# Reading a Zinc Ribbon Surface, One Mutation at a Time

Let me start with an arginine. It sits near the front of the target chain, just after a tryptophan, an alanine and an isoleucine, and just before a lysine. It is long and positively charged, and its own backbone is open to hydrogen bonding. Around it lies a mixed surface, greasy in some places and charged or polar in others. The target is a GRF-like zinc ribbon domain-containing protein from Aspergillus, and the binder is an 82-residue minibinder.

Target sequence: MDPTSPHWAIRKAPRCLTCGSETRHRRTSRNNPNGNAGRPLYECTNSKCLKFSCFGDMRGVLMENPACNCSSLLHSRLQIAGRDRQYPRALHYTCAVGRCSYFSYLTNERDEKIIYTDPILAPAEMARRGL

Starting binder sequence: MNEEMREFIEEQKEYLEKEAKKYGGKFEKEFEKMLKELDLVQENLFEEDPNPYYIEMYKKRIREGVEEFLKKIEEEDKSSSQ

That arginine is R11, and the lysine beside it is K12. The rest of the site comes from other loops: M58, V61, L62 and M63 in one stretch, S71, S72, L73, L74 and H75 in another, and V97 and R99 further along. The binder met this surface with its second helix, the loop after it, and its third helix. In the starting design, E43 on helix 2 paired its charge with K12, while M34, L38 and V41 lay against the leucines L73 and L74. All the structures here are modelled, and every effect on binding I report rests on a computed judgement of the interface, not an experiment. Each candidate was compared with the template, meaning the best design so far.

1. The first candidate was R61Q/G65E, both on helix 3. In the template, the binder's R61 hydrogen-bonded to the backbone of the target's N65 and to the H75 side chain, and it also lay against L73 and H75. G65 only grazed L73. If R61Q/G65E is made, binding to the target is likely to be far poorer. The model found no dependable placement for either new side chain, so there were no new contacts to read. One possible factor is the negative charge that E65 would bring close to greasy L73, but the two mutations came together and neither can be singled out. The starting design remained the template.

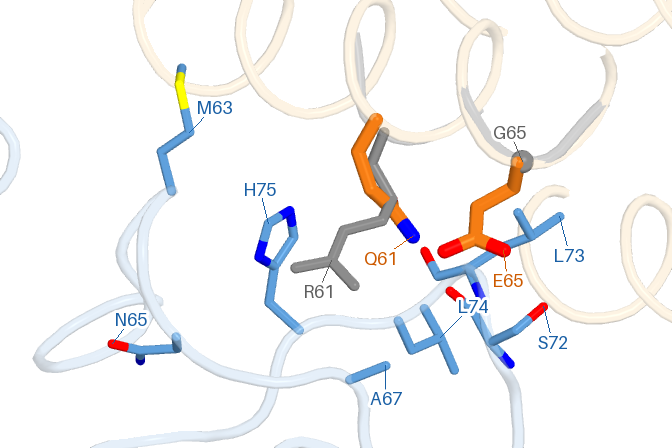
R61Q/G65E near the target's M63, L73 and H75, with the old side chains in gray, the new ones in orange and the target's residues in blue; the variant is laid onto the earlier design's pose. Only one of the repeated predictions is pictured each time, with dashes for its possible hydrogen bonds; the description keeps to bonds found in a majority of the models.

2. Next came N44I/F46E. N44, at the end of helix 2, shared a backbone-to-backbone hydrogen bond with the target's R11 and touched V97. F46, in the loop, rested on M58. Per the model, N44I/F46E probably lowers affinity for the target. I44 kept the backbone bond to R11 and reached both V97 and R99, but E46 had only a marginal contact with R11. Nearby, Q42 lost its backbone bond to R11, and E47 lost its contact with W8 and its backbone bond to A9. A likely reason is that a charged glutamate could not replace an aromatic ring against M58, though the pair was not separated. The template did not change.

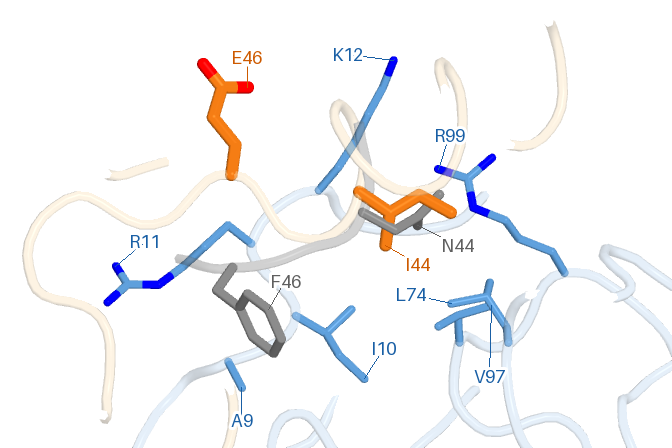
N44I/F46E beside the target's R11, K12, V97 and R99.

3. The third candidate was E43A/E47A. E43, on helix 2, formed a salt bridge with the target's K12. E47, in the loop, lay against W8, A9 and R11 and shared a backbone-to-backbone hydrogen bond with A9. Mutant: E43A/E47A; predicted classification: affinity-reducing. A43 was left with a marginal touch on K12, and A47 kept only R11. The plainest inference is that alanine has no negative charge to offer K12, although the change at position 47 may have contributed. The starting design was kept once more.

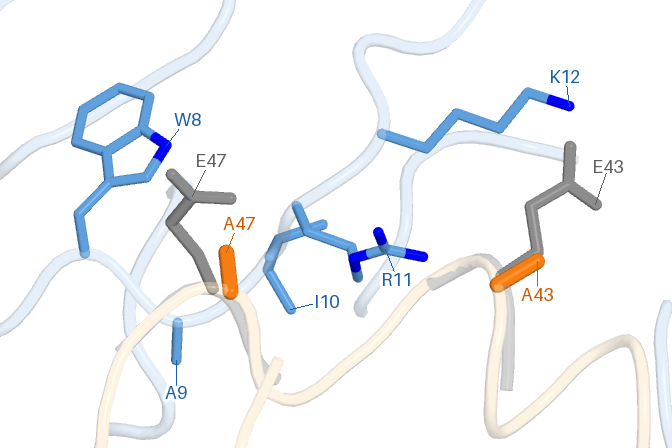
E43A/E47A beside the target's W8, A9, R11 and K12.

4. Then came a single mutation on helix 3, R61I. As before, the arginine hydrogen-bonded to the backbone of N65 and to H75, and lay against L73 and H75. If R61I is made, binding to the target is likely to be far better. I61 gave up those hydrogen bonds and settled against M63 and H75. Some contacts elsewhere went too: E37 with L73, E48 with W8, and M57 with H75. The contact count therefore doesn't explain the gain. My inference is that an uncharged, greasy side chain suits the neighborhood of M63 better than a charged one. R61I was carried forward and became the new template.

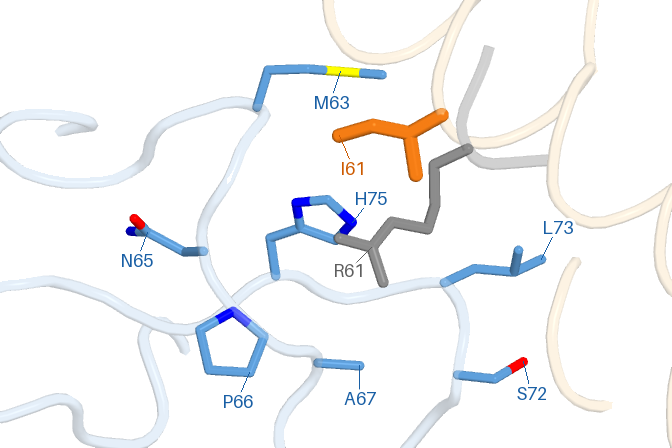
R61I beside the target's M63, N65, L73 and H75.

5. On that template, the next candidate was E37F/V41Y, both on helix 2. E37 hydrogen-bonded to S72, to its side chain as well as its backbone. V41 lay against L73 and L74. Per the model, E37F/V41Y probably lowers affinity for the target, and by a large margin. The whole binder shifted. F37 moved onto V61, L62, M63 and H75, and Y41 onto M58, while L38 lost L73 and Q42 lost its backbone bond to R11. Two bulky aromatic rings probably did not fit where a polar side chain and a small greasy one had been. The R61I design stayed as the template.

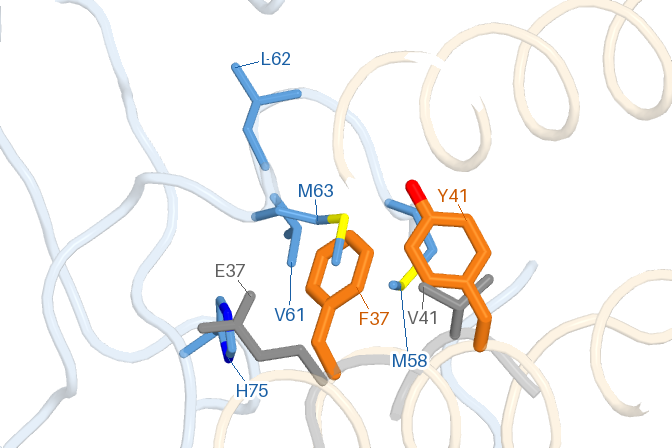
E37F/V41Y beside the target's M58, V61, L62, M63 and H75, with the old binder laid onto the new pose.

6. L45A/I61R followed. L45, in the loop, lay against the target's L74, and I61 lay against M63 and H75. Mutant: L45A/I61R; predicted classification: strongly affinity-reducing. Neither new side chain could be placed with any certainty. I61R restored the arginine of the starting design, and the swap in the other direction had been predicted to help greatly, so a charged residue at 61 probably accounts for part of the loss. What L45A added cannot be told from this pair. The template was unchanged.

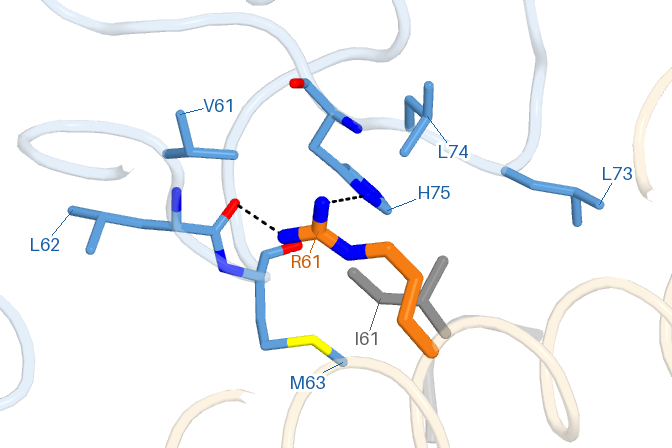
I61R beside the target's M63, L73, L74 and H75.

7. The next candidate, E43P/E64A, touched helices 2 and 3. E43 still had its salt bridge with K12, and its backbone now hydrogen-bonded to R11. E64 made only slight contact with M63. If E43P/E64A is made, binding to the target is likely to be much poorer. The pose moved, P43 kept no more than a brush with R11, and A64 touched M63 as lightly as E64 had. E37 lost its hydrogen bond to the S72 side chain, and V41 lost L74. The likeliest reason is the missing negative charge opposite K12, as with E43A, though here too a second mutation was present. The template held its place.

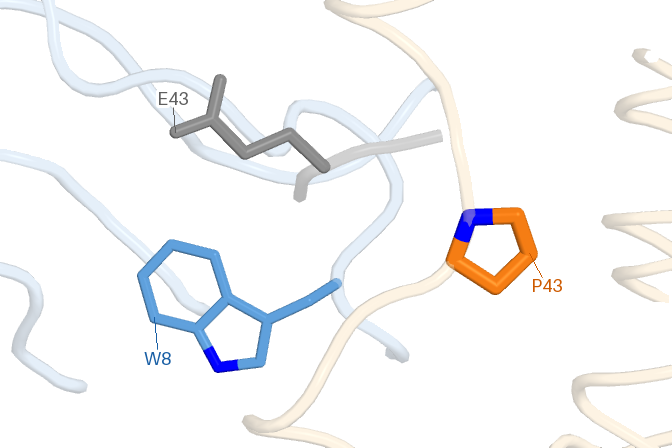
E43P near the target's W8, with the old binder laid onto the new pose.

8. E37F came back, this time alone. The glutamate's hydrogen bonds to S72 were the contacts at stake. Per the model, E37F probably lowers affinity for the target, again by a large margin. No trustworthy placement emerged for the phenylalanine. A greasy ring cannot make the hydrogen bonds that glutamate made to a serine, which is the probable reason. This also tells us that E37F by itself could account for the earlier E37F/V41Y result, leaving V41Y unresolved. The template stayed put.

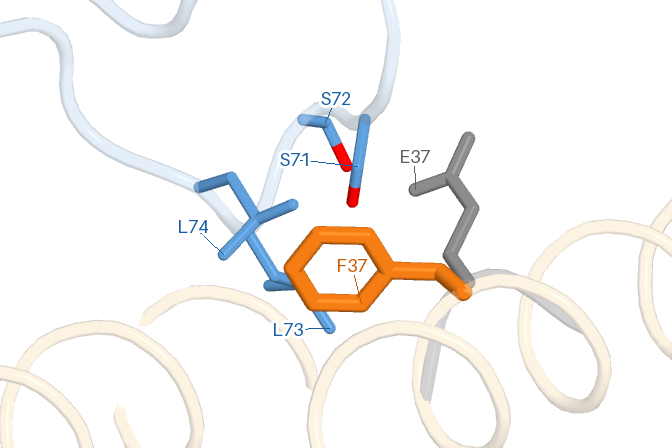
E37F beside the target's S71, S72, L73 and L74, with the variant laid onto the earlier design's pose.

9. Further along the same helix came V41D. The valine lay against the target's L73 and L74. Mutant: V41D; predicted classification: strongly affinity-reducing. The model gave no reliable position for D41. The simplest inference is that a negative charge is a poor partner for two leucines. The R61I design was still the template.

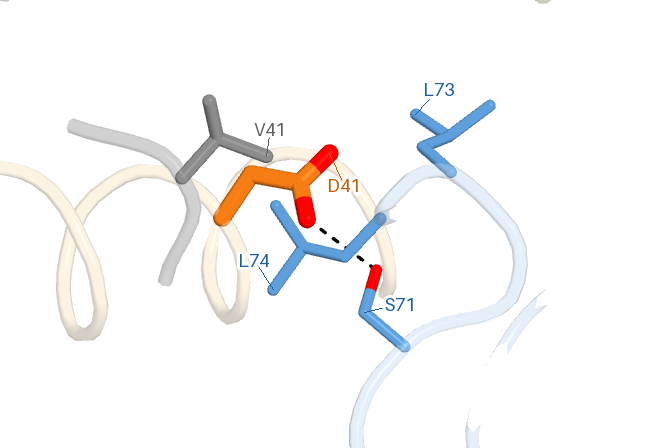
V41D beside the target's S71, L73 and L74.

10. On helix 3, the candidate was Y54R. The tyrosine lay against P3 and M58 and hydrogen-bonded to the backbone of P3. If Y54R is made, binding to the target is likely to be far poorer. Again, the model offered no placement worth reading in detail. Arginine is long enough to reach, but it is charged and has no aromatic ring to set against proline and methionine, which probably matters here. The template was retained.

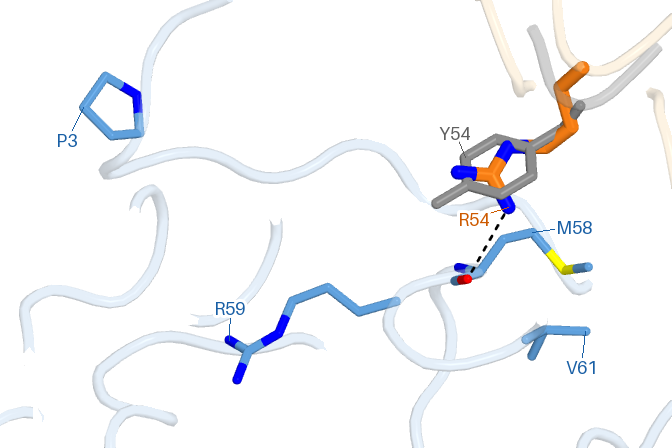
Y54R beside the target's P3, M58, R59 and V61.

11. N44I returned with a different partner, as N44I/E47P. N44 had its backbone-to-backbone bond with R11 and its contact with V97. E47 touched W8, A9 and R11. Per the model, N44I/E47P probably boosts affinity for the target. I44 bonded through its backbone to both R11 and K12, and its side chain lay against V97 and R99. P47 kept only A9, the backbone of L45 gained a hydrogen bond to R11, and M57 lost L62. Greasy isoleucine against V97 is a reasonable explanation, but the mutations were not tested apart, and I44 had also appeared in a poorer candidate alongside F46E. This design replaced the template.

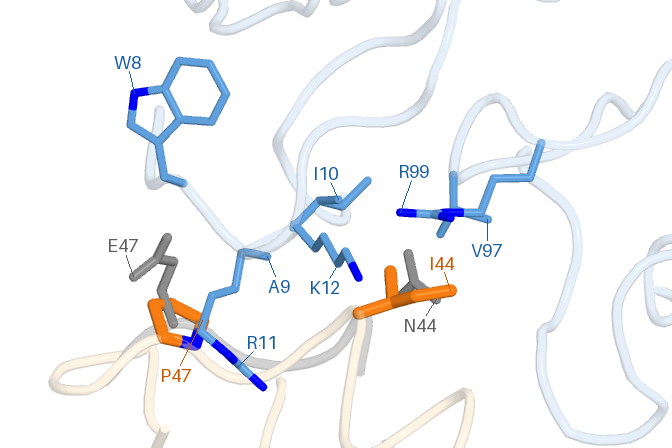
N44I/E47P beside the target's W8, A9, R11, K12, V97 and R99.

12. Position 61 came up again with I61E. The isoleucine lay against M63 and H75. Mutant: I61E; predicted classification: strongly affinity-reducing. The glutamate touched the same two residues, so the list of contacts at this position did not change. What changed was the chemistry, and a charged group beside M63 is the probable problem. Elsewhere, M1 lost R11, L40 lost L74, and Q42 lost its backbone bond to R11. The N44I/E47P design remained the template.

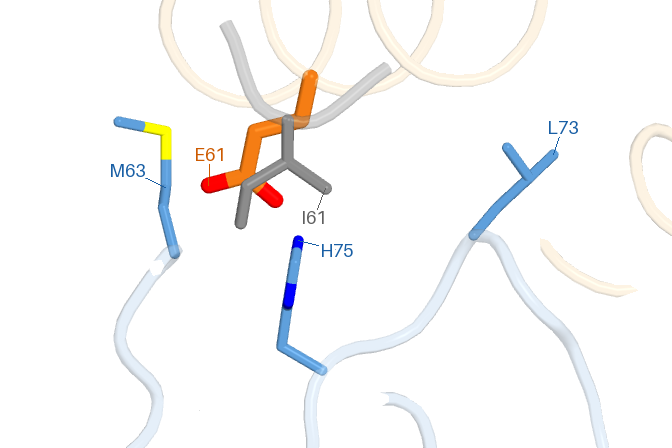
I61E beside the target's M63, L73 and H75.

13. Back on helix 2, the candidate was E37M. In this template, E37 touched S71 and hydrogen-bonded to S72, both side chain and backbone. If E37M is made, binding to the target is likely to be poorer. M37 lay against L73 instead, and L45 lost its backbone bond to R11. Methionine is greasy and flexible, but it cannot replace glutamate's hydrogen bonds to S72, which probably explains the loss. The template was kept.

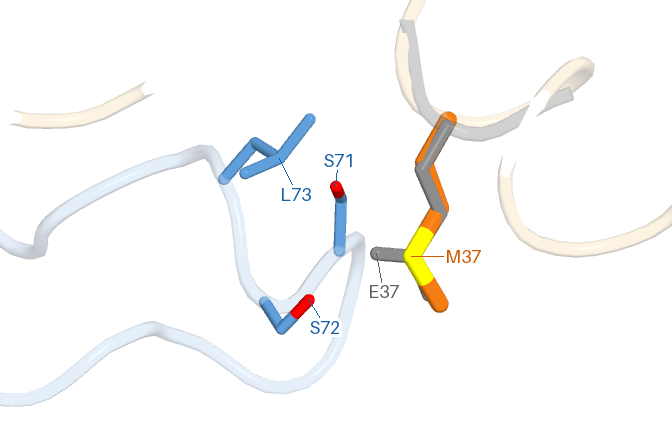
E37M beside the target's S71, S72 and L73.

14. Then came two charge reversals, E30K/E64K. E30, on helix 2, had no steady contact with the target, and E64, on helix 3, made only light contact with M63. Per the model, E30K/E64K probably does not alter affinity for the target. K30 still had no steady partner, while K64 lay more fully against M63. P47 gained W8 and M57 gained L62, but L45 lost its backbone bond to R11. Those small gains and that loss may have offset each other. With nothing to choose between them, the template stayed.

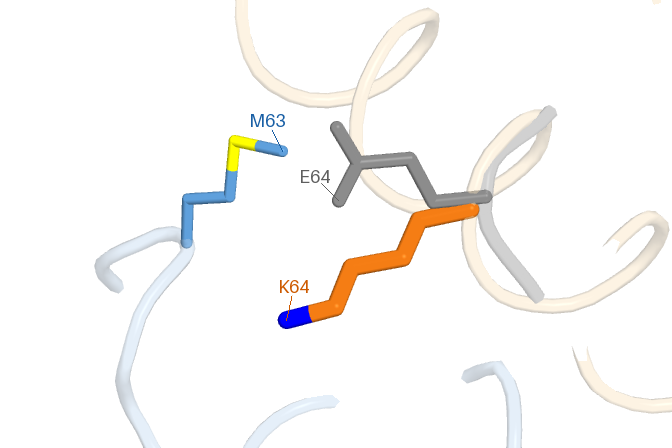
E64K beside the target's M63.

15. E64K appeared again in N51D/E64K. The binder's N51, in the loop, touched the target's M1 and H7 and hydrogen-bonded to the backbone of D2. Mutant: N51D/E64K; predicted classification: affinity-neutral. D51 had only faint contact with D2, S5 and H7, while K64 again lay against M63. F46 gained A9 and a backbone bond to R11, E37 gained L73, and L45 lost its backbone bond to R11. An acidic side chain near acidic D2 is not an obvious improvement, but any cost may have been balanced elsewhere. The template carried on.

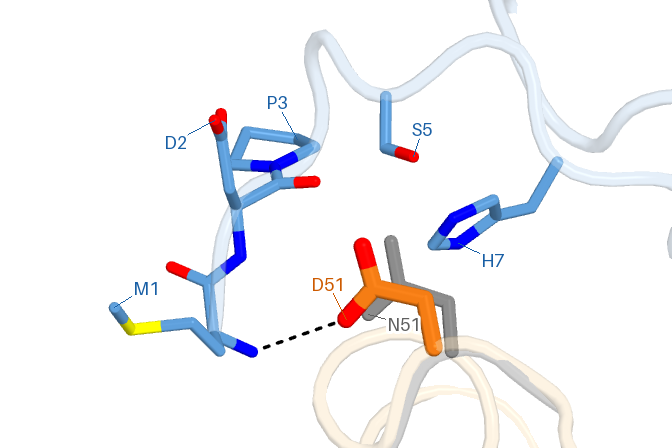
N51D beside the target's M1, D2, P3, S5 and H7.

16. Next was Q42G/G65K. Q42, on helix 2, bonded to R11 through its backbone, and G65, on helix 3, barely reached L73. If Q42G/G65K is made, binding to the target is likely to be poorer. G42 kept the backbone bond, which does not depend on a side chain, and K65 lay against L73 and H75. But M1 lost R11, L40 lost L74, and L45 lost its backbone bond to R11. A charged lysine against L73 may be part of the reason, though the contacts do not settle which mutation mattered. The template was not replaced.

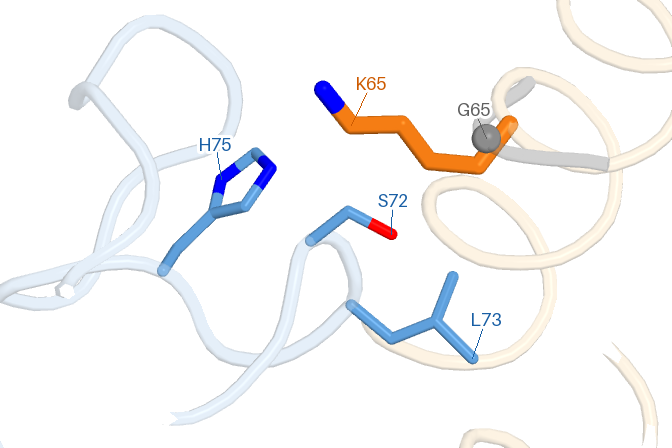
G65K beside the target's S72, L73 and H75.

17. The candidate after that was L45N/N51E, both in the loop. L45 lay against I10, M58 and L74, with its backbone bonded to R11. N51 touched M1 and H7 and hydrogen-bonded to the backbone of D2. Per the model, L45N/N51E probably lowers affinity for the target, and by a large margin. Neither new side chain had a position that could be relied on. Polar asparagine is a poor match for the greasy group that leucine had been filling, which is a likely reason, but N51E may have contributed. The template stood.

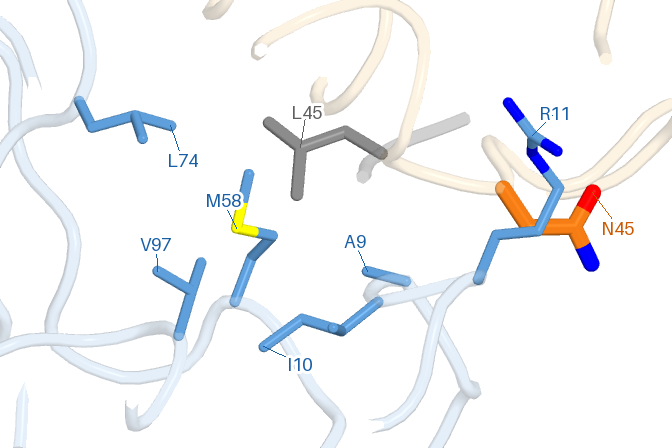
L45N beside the target's I10, R11, M58 and L74, with the variant laid onto the earlier design's pose.

That ended the series. The best design overall was the N44I/E47P candidate built on R61I, so it differs from the starting binder at three positions: N44I, E47P and R61I. Its binding is predicted to be far better than that of the starting design.

Final binder sequence: MNEEMREFIEEQKEYLEKEAKKYGGKFEKEFEKMLKELDLVQEILFPEDPNPYYIEMYKKIIREGVEEFLKKIEEEDKSSSQ

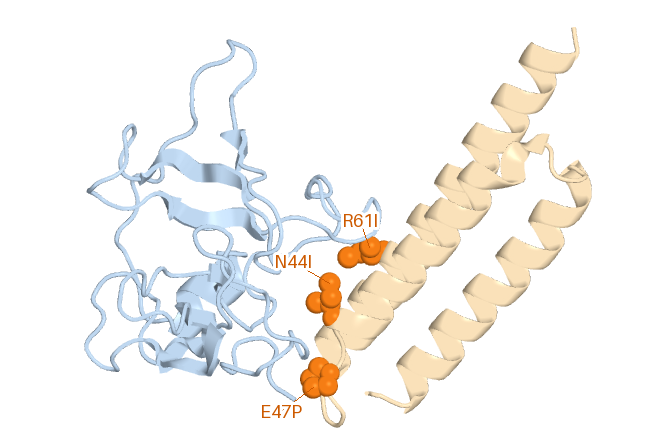
The whole final complex, with the target in pale blue, the binder in pale orange, and the side chains that differ from the start shown as orange spheres.

So what does this target want from a binder? Near L73 and L74, the predictions favor small, greasy side chains. V41 fills that role, and aspartate there was costly. L45 serves the neighboring group of I10, M58 and L74. Both candidates that replaced it ranked far poorer, though each carried a second mutation.

At S72, the predictions favor a side chain that can hydrogen-bond. E37 did this, and neither phenylalanine nor methionine made up for its loss. Opposite K12, they favor a negative charge at position 43. Alanine and proline both went with poorer binding, again in company with other mutations.

Beside M63 and H75, position 61 gave the clearest lesson. Isoleucine was strongly preferred to arginine and glutamate, and the glutamine candidate also ranked poorly, although it included G65E. The advice is to keep that position greasy and uncharged, even if hydrogen bonds must be given up. Near P3 and M58, the aromatic ring of Y54 is favored over arginine.

Around R11, much of the contact runs through the backbone of binder residues 42 to 45, so the shape of that segment probably matters as much as its side chains. Isoleucine at 44, against V97 and R99, and proline at 47 are favored as a pair, with the credit still undivided. Position 64 seems tolerant, since lysine there was neutral in two pairings. Position 65 calls for caution, because both candidates that put a charge there ranked poorer, each with another mutation alongside.

In short, the predictions favor matching greasy with greasy, answering K12 with an acid, and keeping the hydrogen bonds to S72. They warn most clearly against putting charge beside M63 or the two leucines.